A tryptophan, set among leucines and charged side chains on a largely helical surface, marks this site on SdhE, an FAD assembly factor from Gammaproteobacteria. The binder is a nanobody.

Target sequence: MRELDRLLERWLEQGWRASPTDEREAFLRLLDSEDDRLWKWFLGHERSDDPQVDALVQRIRSLPH

Starting nanobody: AVQLQASGGGFVQPGGSLRLSCAASGFTHLLSVIGWFRQAPGKEREFVSAIELGSGITYYADSVKGRFTISRDNSKNTVYLQMNSLRAEDTATYYCAAALIPSIAESEFLYWGQGTQVTVSS

Co-folded model of the target and the binder:
């Protein structure tokens, strides 16, 4: 159902307030992506060709549970 | 993405009332705050009111306290601003906006609706 939403919510709780402007903008671009592409990135099946979005995906994937 | 649809503006005499609505659609599960800002011609945009969608905590600018009430529906996807005892100085374009974190700082409001005009004139 909403496993991706839970990951994104944890990033918002743990990382958003301290994020620099370019990382916040990358997060907004990430949110504009289609859900199936987001899932491919978070499952590790595909990498974003936007380096800032890709870096952010990897940071979010590595957040402690 | 998130879309915000503001409605309910209009013309009203001083002392009258209007209710504004802000309907959120799209990726709404991450929204933390929905609020209202207003801008009169030649003036800076200013905060009016906001509500935290999870907790229900409300915020009001001093200029509107006691006259305006912000609320939300059961779905938390629609927010209302009840504006009572309207004055000429309330004339402005009213914008609804949304933030992803629990903050009312204008810079944290990332999604903005189109404005709805409120005109208070005798």
């Amino acid at each position: 159902m909403r496993e991706l939403d839970r990951l994104l919510e944890r990033w918002l709780e743990q990382g958003w307030r301290a994020s620099p402007t370019d990382e916040r903008e990358a997060f907004l671009r990430l949110l504009d992506s289609e859900d199936d592409r987001l899932w491919k990135w978070f499952l590790g099946h595909e990498r974003s060709d936007d380096p800032q979005v890709d870096a952010l995906v990897q940071r979010i994937r590595s957040l402690p549970h | 993405a998130v879309q915000l649809q503001a409605s309910g503006g209009g013309f009203v005499q001083p002392g009258g009332s209007l209710r504004l609505s802000c309907a959120a659609s799209g990726f709404t599960h991450l929204l933390s705050v929905i609020g209202w800002f207003r801008q009169a011609p030649g003036k800076e945009r200013e905060f009016v009111s906001a509500i935290e969608l999870g907790s229900g905590i409300t915020y009001y600018a001093d200029s509107v306290k006691g006259r305006f009430t912000i609320s939300r529906d059961n779905s938390k996807n629609t927010v209302y601003l009840q504006m009572n005892s309207l004055r000429a100085e309330d004339t402005a374009t009213y914008y609804c906006a949304a933030a992803l974190i629990p903050s009312i700082a204008e810079s944290e409001f990332l999604y903005w609706g189109q404005g709805t005009q409120v005109t208070v004139s005798s």

Every structure and binding outcome here comes from a predictive model, not from measurement. Each step compares a variant with the template, the best design so far. Numbering is sequential along each chain, not an antibody scheme, and all substitutions are in the binder.

## Step 1: Position 100

What does Leu100Asp do in CDR3?

Result: Predicted affinity falls. Leucine rests against target Leu12 and Phe27, whereas the aspartate variant cannot be placed reliably. Burying a charge among these nonpolar residues is probably costly.

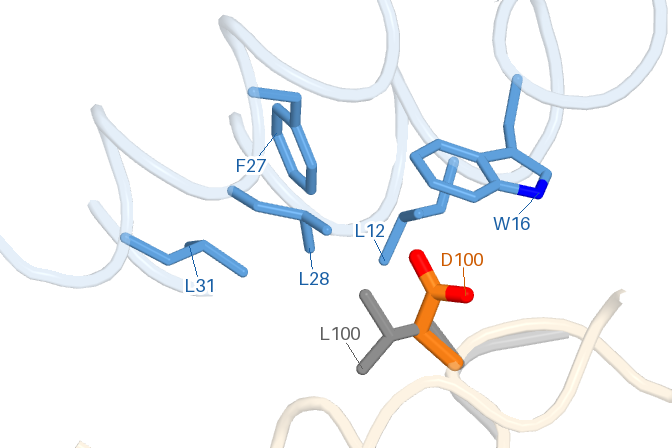
Leu100Asp overlaid on the template's pose, with the old side chain gray, the new orange, and target residues including Leu12 and Phe27 blue. Here and below, any dashes link polar atoms that lie close in one sampled model; the text counts only contacts that most of the models share.

## Step 2: Position 101

Does swapping isomers in CDR3, Ile101Leu, matter?

Result: It is predicted to be harmful. Isoleucine lies against target Trp16 and Arg17; with leucine, the pose becomes uncertain. Their sizes match, so branching may be what counts.

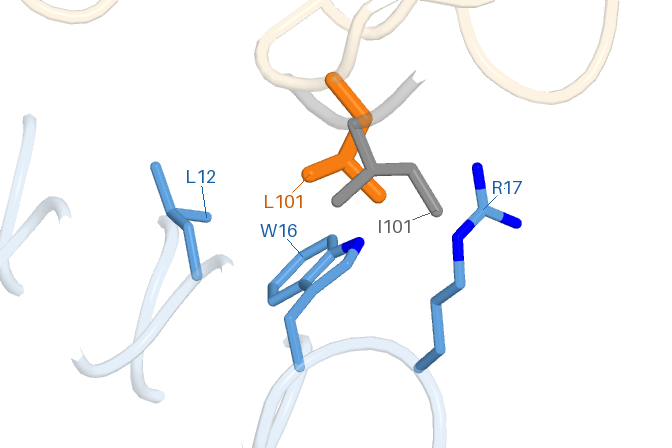
Ile101Leu beside target Leu12, Trp16 and Arg17.

## Step 3: Positions 29 and 108

How does His29Gln in CDR1 fare with Glu108Tyr in CDR3?

Result: Predicted affinity falls, and no dependable pose emerges. His29 only grazes target Asp5 and Glu9, but Glu108 hydrogen-bonds to target Trp16 and forms a salt bridge with Arg24. Losing those bonds is a plausible cause, though the substitutions are not separated.

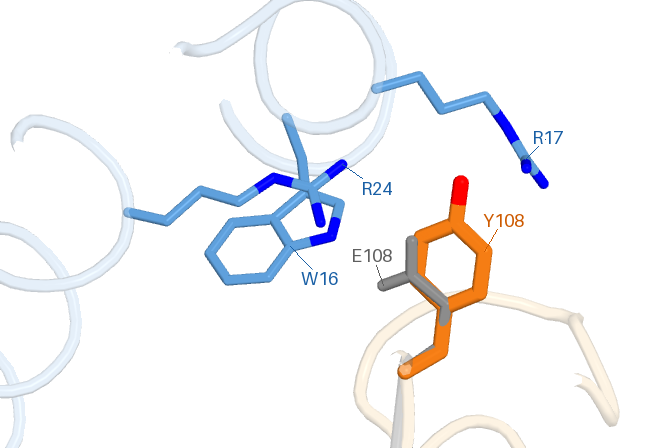
Glu108Tyr overlaid on the template's pose, near target Trp16 and Arg24.

## Step 4: Position 30

What about an amide in CDR1, Leu30Asn?

Result: This is predicted to be harmful. Leucine contacts target Leu8, Glu9 and Leu12, while the variant's placement is unclear. A polar amide probably suits the two target leucines poorly.

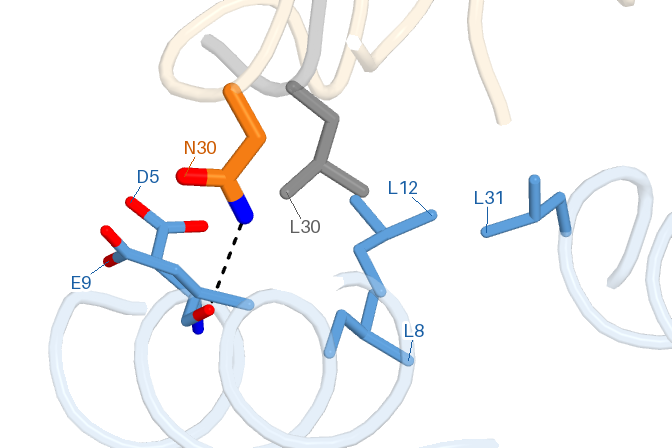
Leu30Asn facing target Leu8, Glu9 and Leu12.

## Step 5: Position 30

And a large aromatic there, Leu30Trp?

Result: Again predicted affinity falls. Leucine's fit against target Leu8, Glu9 and Leu12 gives way to an uncertain pose, suggesting that size matters alongside hydrophobicity.

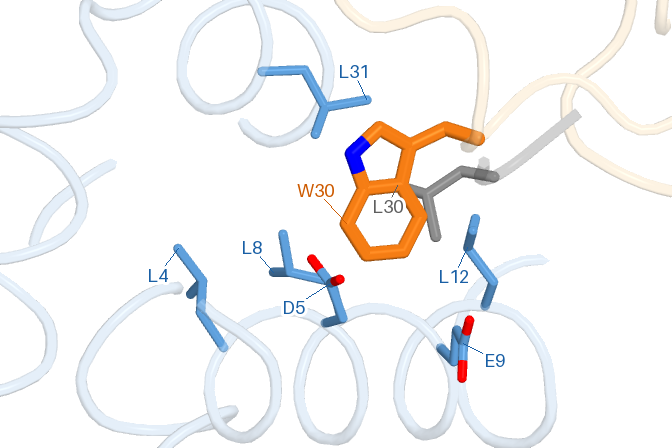
Leu30Trp near target Leu8, Glu9 and Leu12.

## Step 6: Positions 27 and 30

What happens when CDR1 takes both Phe27Met and Leu30Asp?

Result: The pair is predicted to be harmful. Binder Phe27 sits against target Leu8 and Leu31, sharing Leu8 with binder Leu30. The variant has no trustworthy pose; charge on this nonpolar patch could be responsible, but so could losing the ring.

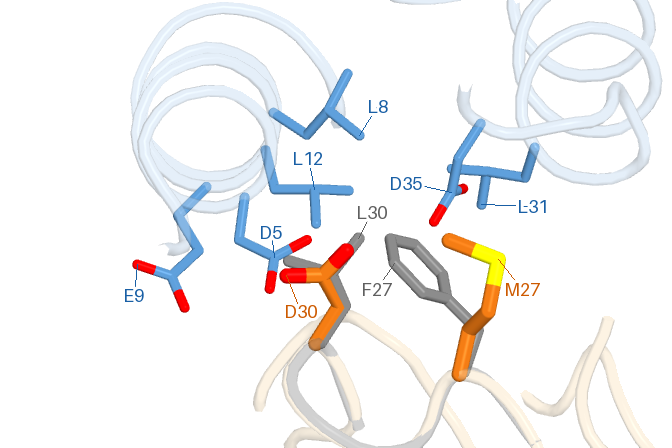
Phe27Met and Leu30Asp overlaid on the template's pose, near target Leu8, Leu12 and Leu31.

## Step 7: Positions 101 and 111

How does Ile101Leu behave alongside Tyr111Trp in CDR3?

Result: Predicted affinity falls, and the arrangement is unresolved. In the template, Ile101 meets target Trp16 and Arg17, while Tyr111 skims target Leu28 and Leu31. Ile101Leu is unfavorable alone, so the new tryptophan's own effect is unknown.

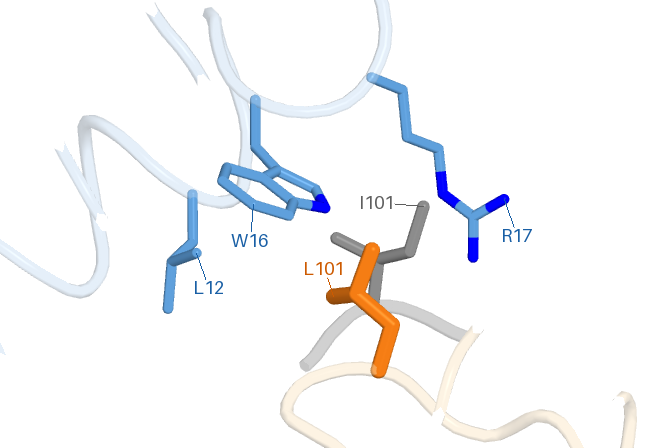
Ile101Leu in the double variant, with target Leu12, Trp16 and Arg17.

## Step 8: Position 27

What follows from a positive charge in CDR1, Phe27Arg?

Result: Predicted affinity rises sharply, and this variant becomes the template. Phenylalanine offers only packing, against target Leu8 and Leu31. Arginine keeps the Leu31 contact, hydrogen-bonds to the target backbone at Leu31 and Ser33, and forms a salt bridge with Asp35. Its long stem and charged tip seem to suit this boundary between nonpolar and polar surface.

Elsewhere, binder Ala1 gains a backbone hydrogen bond to target Asp32, and binder Leu30 loses contact with target Glu9.

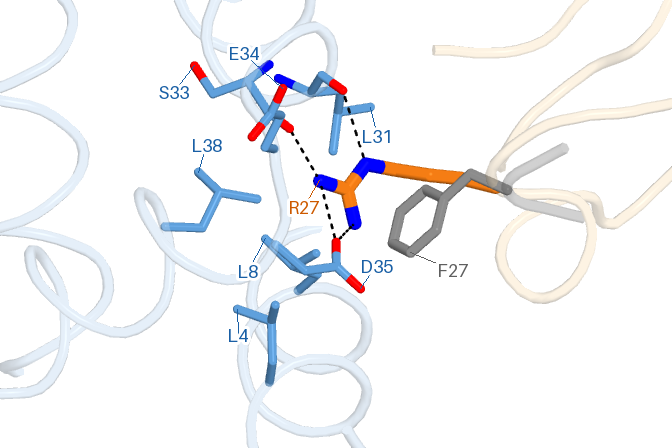
Phe27Arg with target Leu8, Leu31, Ser33 and Asp35.

## Step 9: Positions 102 and 103

What do two acids in CDR3, Pro102Glu and Ser103Glu, do?

Result: They are predicted to be helpful, and both join the template. Position 102 brushes target Arg17 before and after, and 103, previously without a steady partner, now brushes it too. Such light contacts explain little; attraction to the arginine's charge is plausible, but neither substitution can be credited alone.

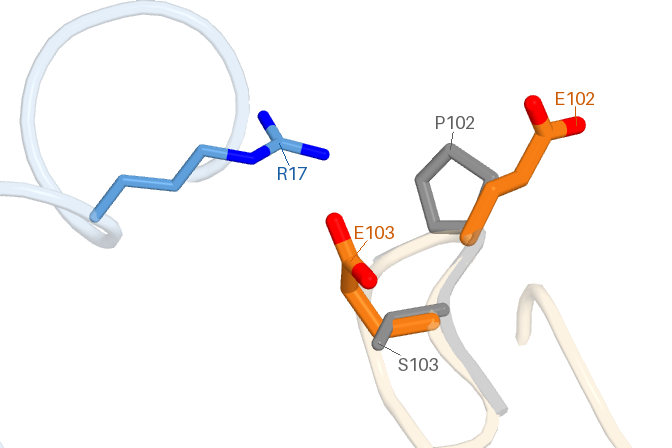
Pro102Glu and Ser103Glu near target Arg17.

## Step 10: Position 27

What if Arg27Phe restores the ring in this template?

Result: Predicted affinity falls steeply. Phenylalanine still touches target Leu31 but cannot supply the backbone hydrogen bonds or the bridge to Asp35, which likely explains the loss. Binder Ala1 also stops packing against target Leu31.

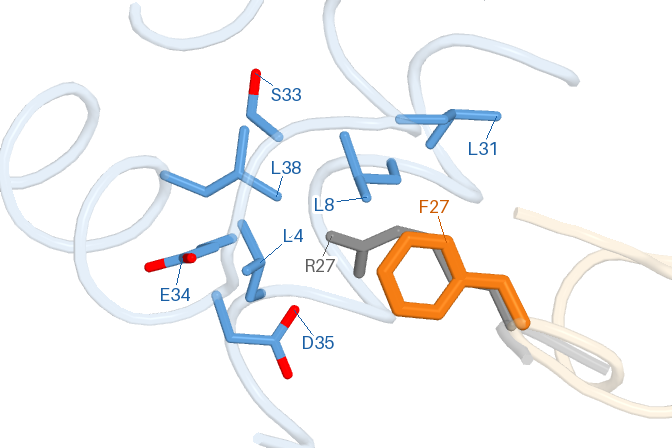
Arg27Phe beside target Leu31, Ser33 and Asp35.

## Step 11: Position 108

How does Glu108Trp fare on its own?

Result: It is predicted to be very harmful, leaving no reliable pose. Tryptophan cannot replace the carboxylate that bonds to target Trp16 and Arg24. Together with the tyrosine variant, this suggests that an acid suits the position better than a bulky ring.

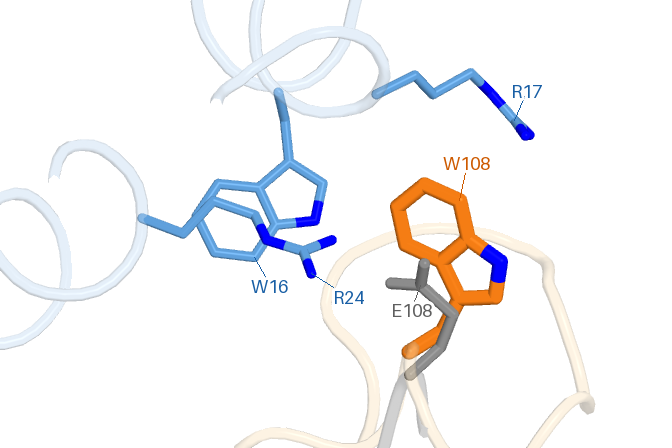
Glu108Trp near target Trp16, Arg17 and Arg24.

## Step 12: Position 110

What does one carbon fewer in CDR3, Leu110Val, change?

Result: Predicted affinity rises greatly, and valine enters the template. Leucine at this stage contacts only target Trp16; valine meets both Trp16 and Leu28. Binder Leu100 gains packing with target Trp16, and binder Tyr111 with target Leu28. Binder Ala1 trades its packing against target Leu31 for a hydrogen bond between their backbones. The shorter side chain may let the surfaces settle closer.

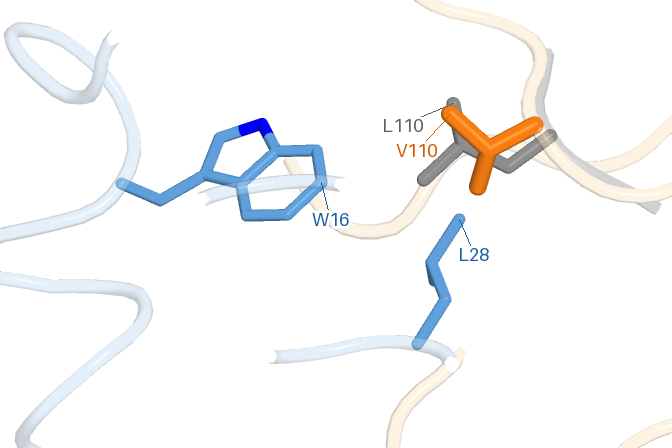
Leu110Val with target Trp16 and Leu28.

## Step 13: Position 101

What comes of a small polar residue, Ile101Ser?

Result: The substitution is predicted to be harmful. Serine scarcely reaches target Trp16 and Arg17, where isoleucine packs, and binder Glu108 loses its hydrogen bond to that tryptophan. Isoleucine's bulk may help hold the loop in place.

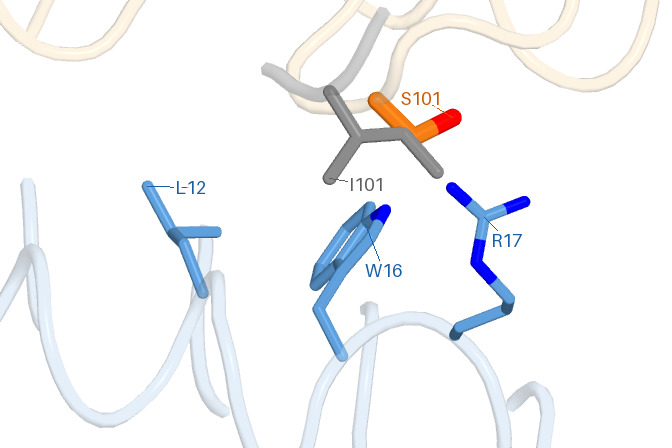
Ile101Ser beside target Trp16 and Arg17.

## Step 14: Position 27

With binder Val110 in place, how does Arg27Phe compare?

Result: Predicted affinity falls. Phenylalanine lies against target Leu8 and Leu31, but arginine's polar bonds vanish, as does binder Ala1's backbone bond. New packing by binder Leu30 and Ile101, against target Glu9 and Leu12 respectively, apparently cannot compensate.

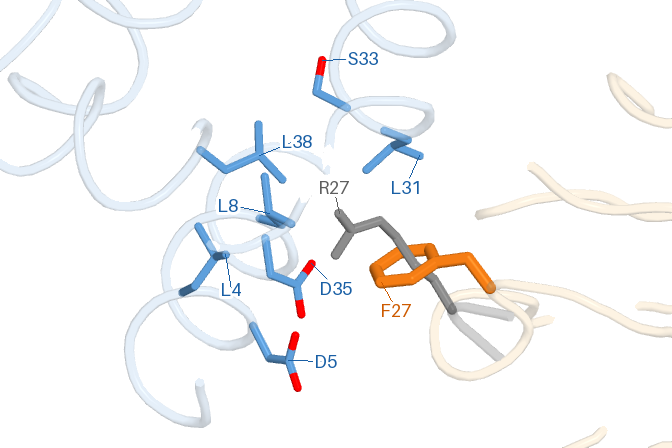
Arg27Phe with target Leu8, Leu31 and Asp35.

## Step 15: Position 101

And a longer polar side chain, Ile101Gln?

Result: This is predicted to be strongly harmful. Yet glutamine preserves the packing against target Trp16 and Arg17 and adds hydrogen bonds to Arg17 and the Leu12 backbone. The contacts do not explain the outcome; perhaps stripping water from the amide costs more than those bonds repay.

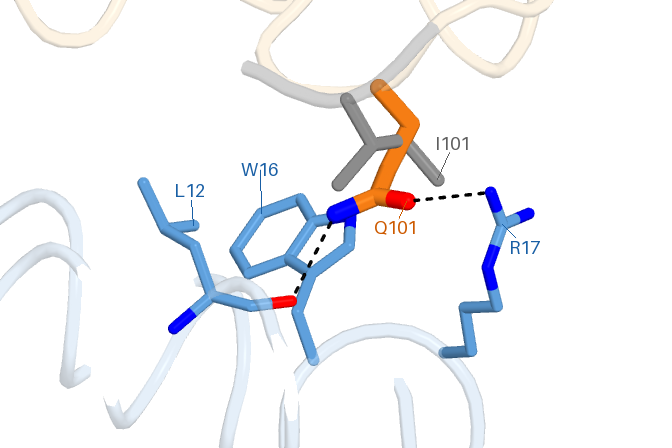
Ile101Gln among target Leu12, Trp16 and Arg17.

## Step 16: Positions 100 and 110

What if one side chain grows and another shrinks, as in Leu100Phe with Val110Ala?

Result: The pair is predicted to be harmless but no real gain, so the template stays. Phenylalanine keeps target Leu12, Trp16 and Phe27 and adds Leu28 and Leu31. Alanine retains target Leu28 but loses Trp16, while binder Glu103 gains packing against target Arg17. Gains and losses may cancel.

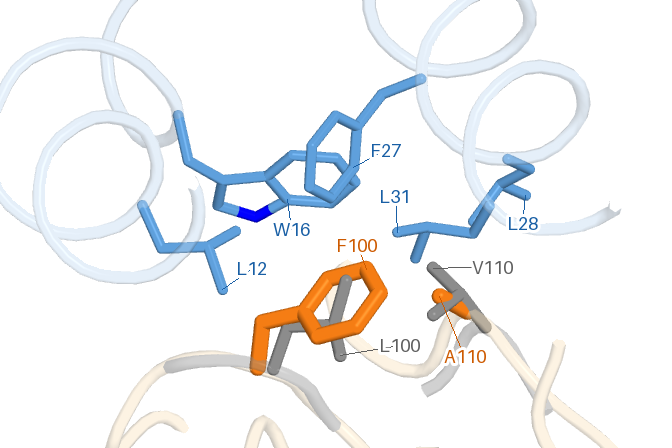
Leu100Phe and Val110Ala with target Leu12, Trp16, Phe27, Leu28 and Leu31.

## Step 17: Position 55

What does Ser55Asp do in CDR2?

Result: Predicted affinity is essentially unchanged, and the template keeps serine. Neither residue holds a steady contact with the target, which probably explains the indifference.

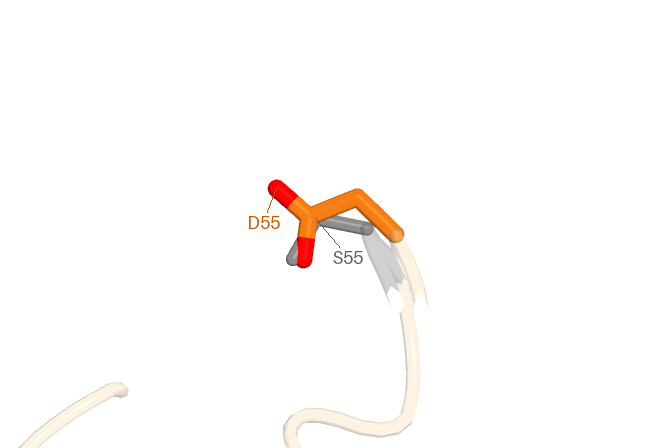
Ser55Asp, with no target residue close enough to draw.

## Step 18: Positions 27 and 102

How do two histidines, Arg27His and Glu102His, fare?

Result: Predicted affinity falls a long way. His27 makes a hydrogen bond to target Asp35 in place of arginine's salt bridge, backbone bonds and packing. Position 102 grazes target Arg17 either way. The contacts point toward position 27, although neither substitution is isolated.

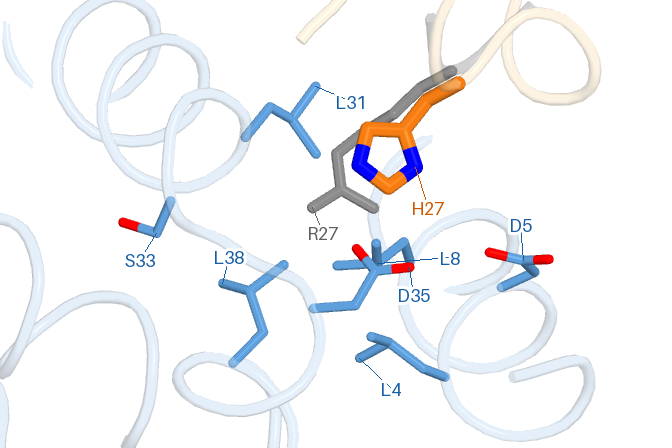
Arg27His near target Leu31, Ser33 and Asp35.

## What does this target want?

The best design is the template from step 12, carrying Phe27Arg, Pro102Glu, Ser103Glu and Leu110Val. Its interface is confidently modelled, and its predicted affinity is far above that of the start.

Final nanobody: AVQLQASGGGFVQPGGSLRLSCAASGRTHLLSVIGWFRQAPGKEREFVSAIELGSGITYYADSVKGRFTISRDNSKNTVYLQMNSLRAEDTATYYCAAALIEEIAESEFVYWGQGTQVTVSS

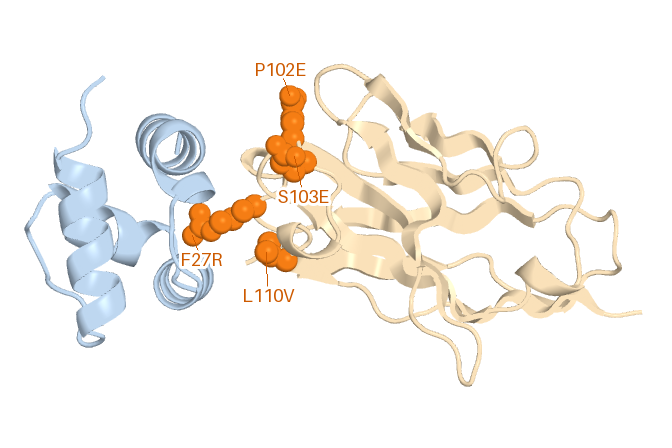
The final complex, with the target pale blue, the binder pale orange, and side chains differing from the start as orange spheres.

The predictions favor a nonpolar center: binder Leu30 against target Leu8, Leu12 and Leu31, and binder Leu100, Ile101 and Val110 around target Trp16, with binder Tyr111 against target Leu28. Shape appears to matter, since isoleucine outranks leucine at 101 and valine outranks it at 110.

Around that center, they favor matched charges: binder Arg27 reaching target Asp35 and the nearby backbone, and binder Glu108 engaging target Trp16 and Arg24. Glutamates at 102 and 103 are favored as a pair, with Glu103 forming a salt bridge to target Arg17 in the final model. The predictions argue against polar residues at 30 and 101, aspartate at 100, tryptophan at 30, aromatics at 108, and giving up arginine at 27.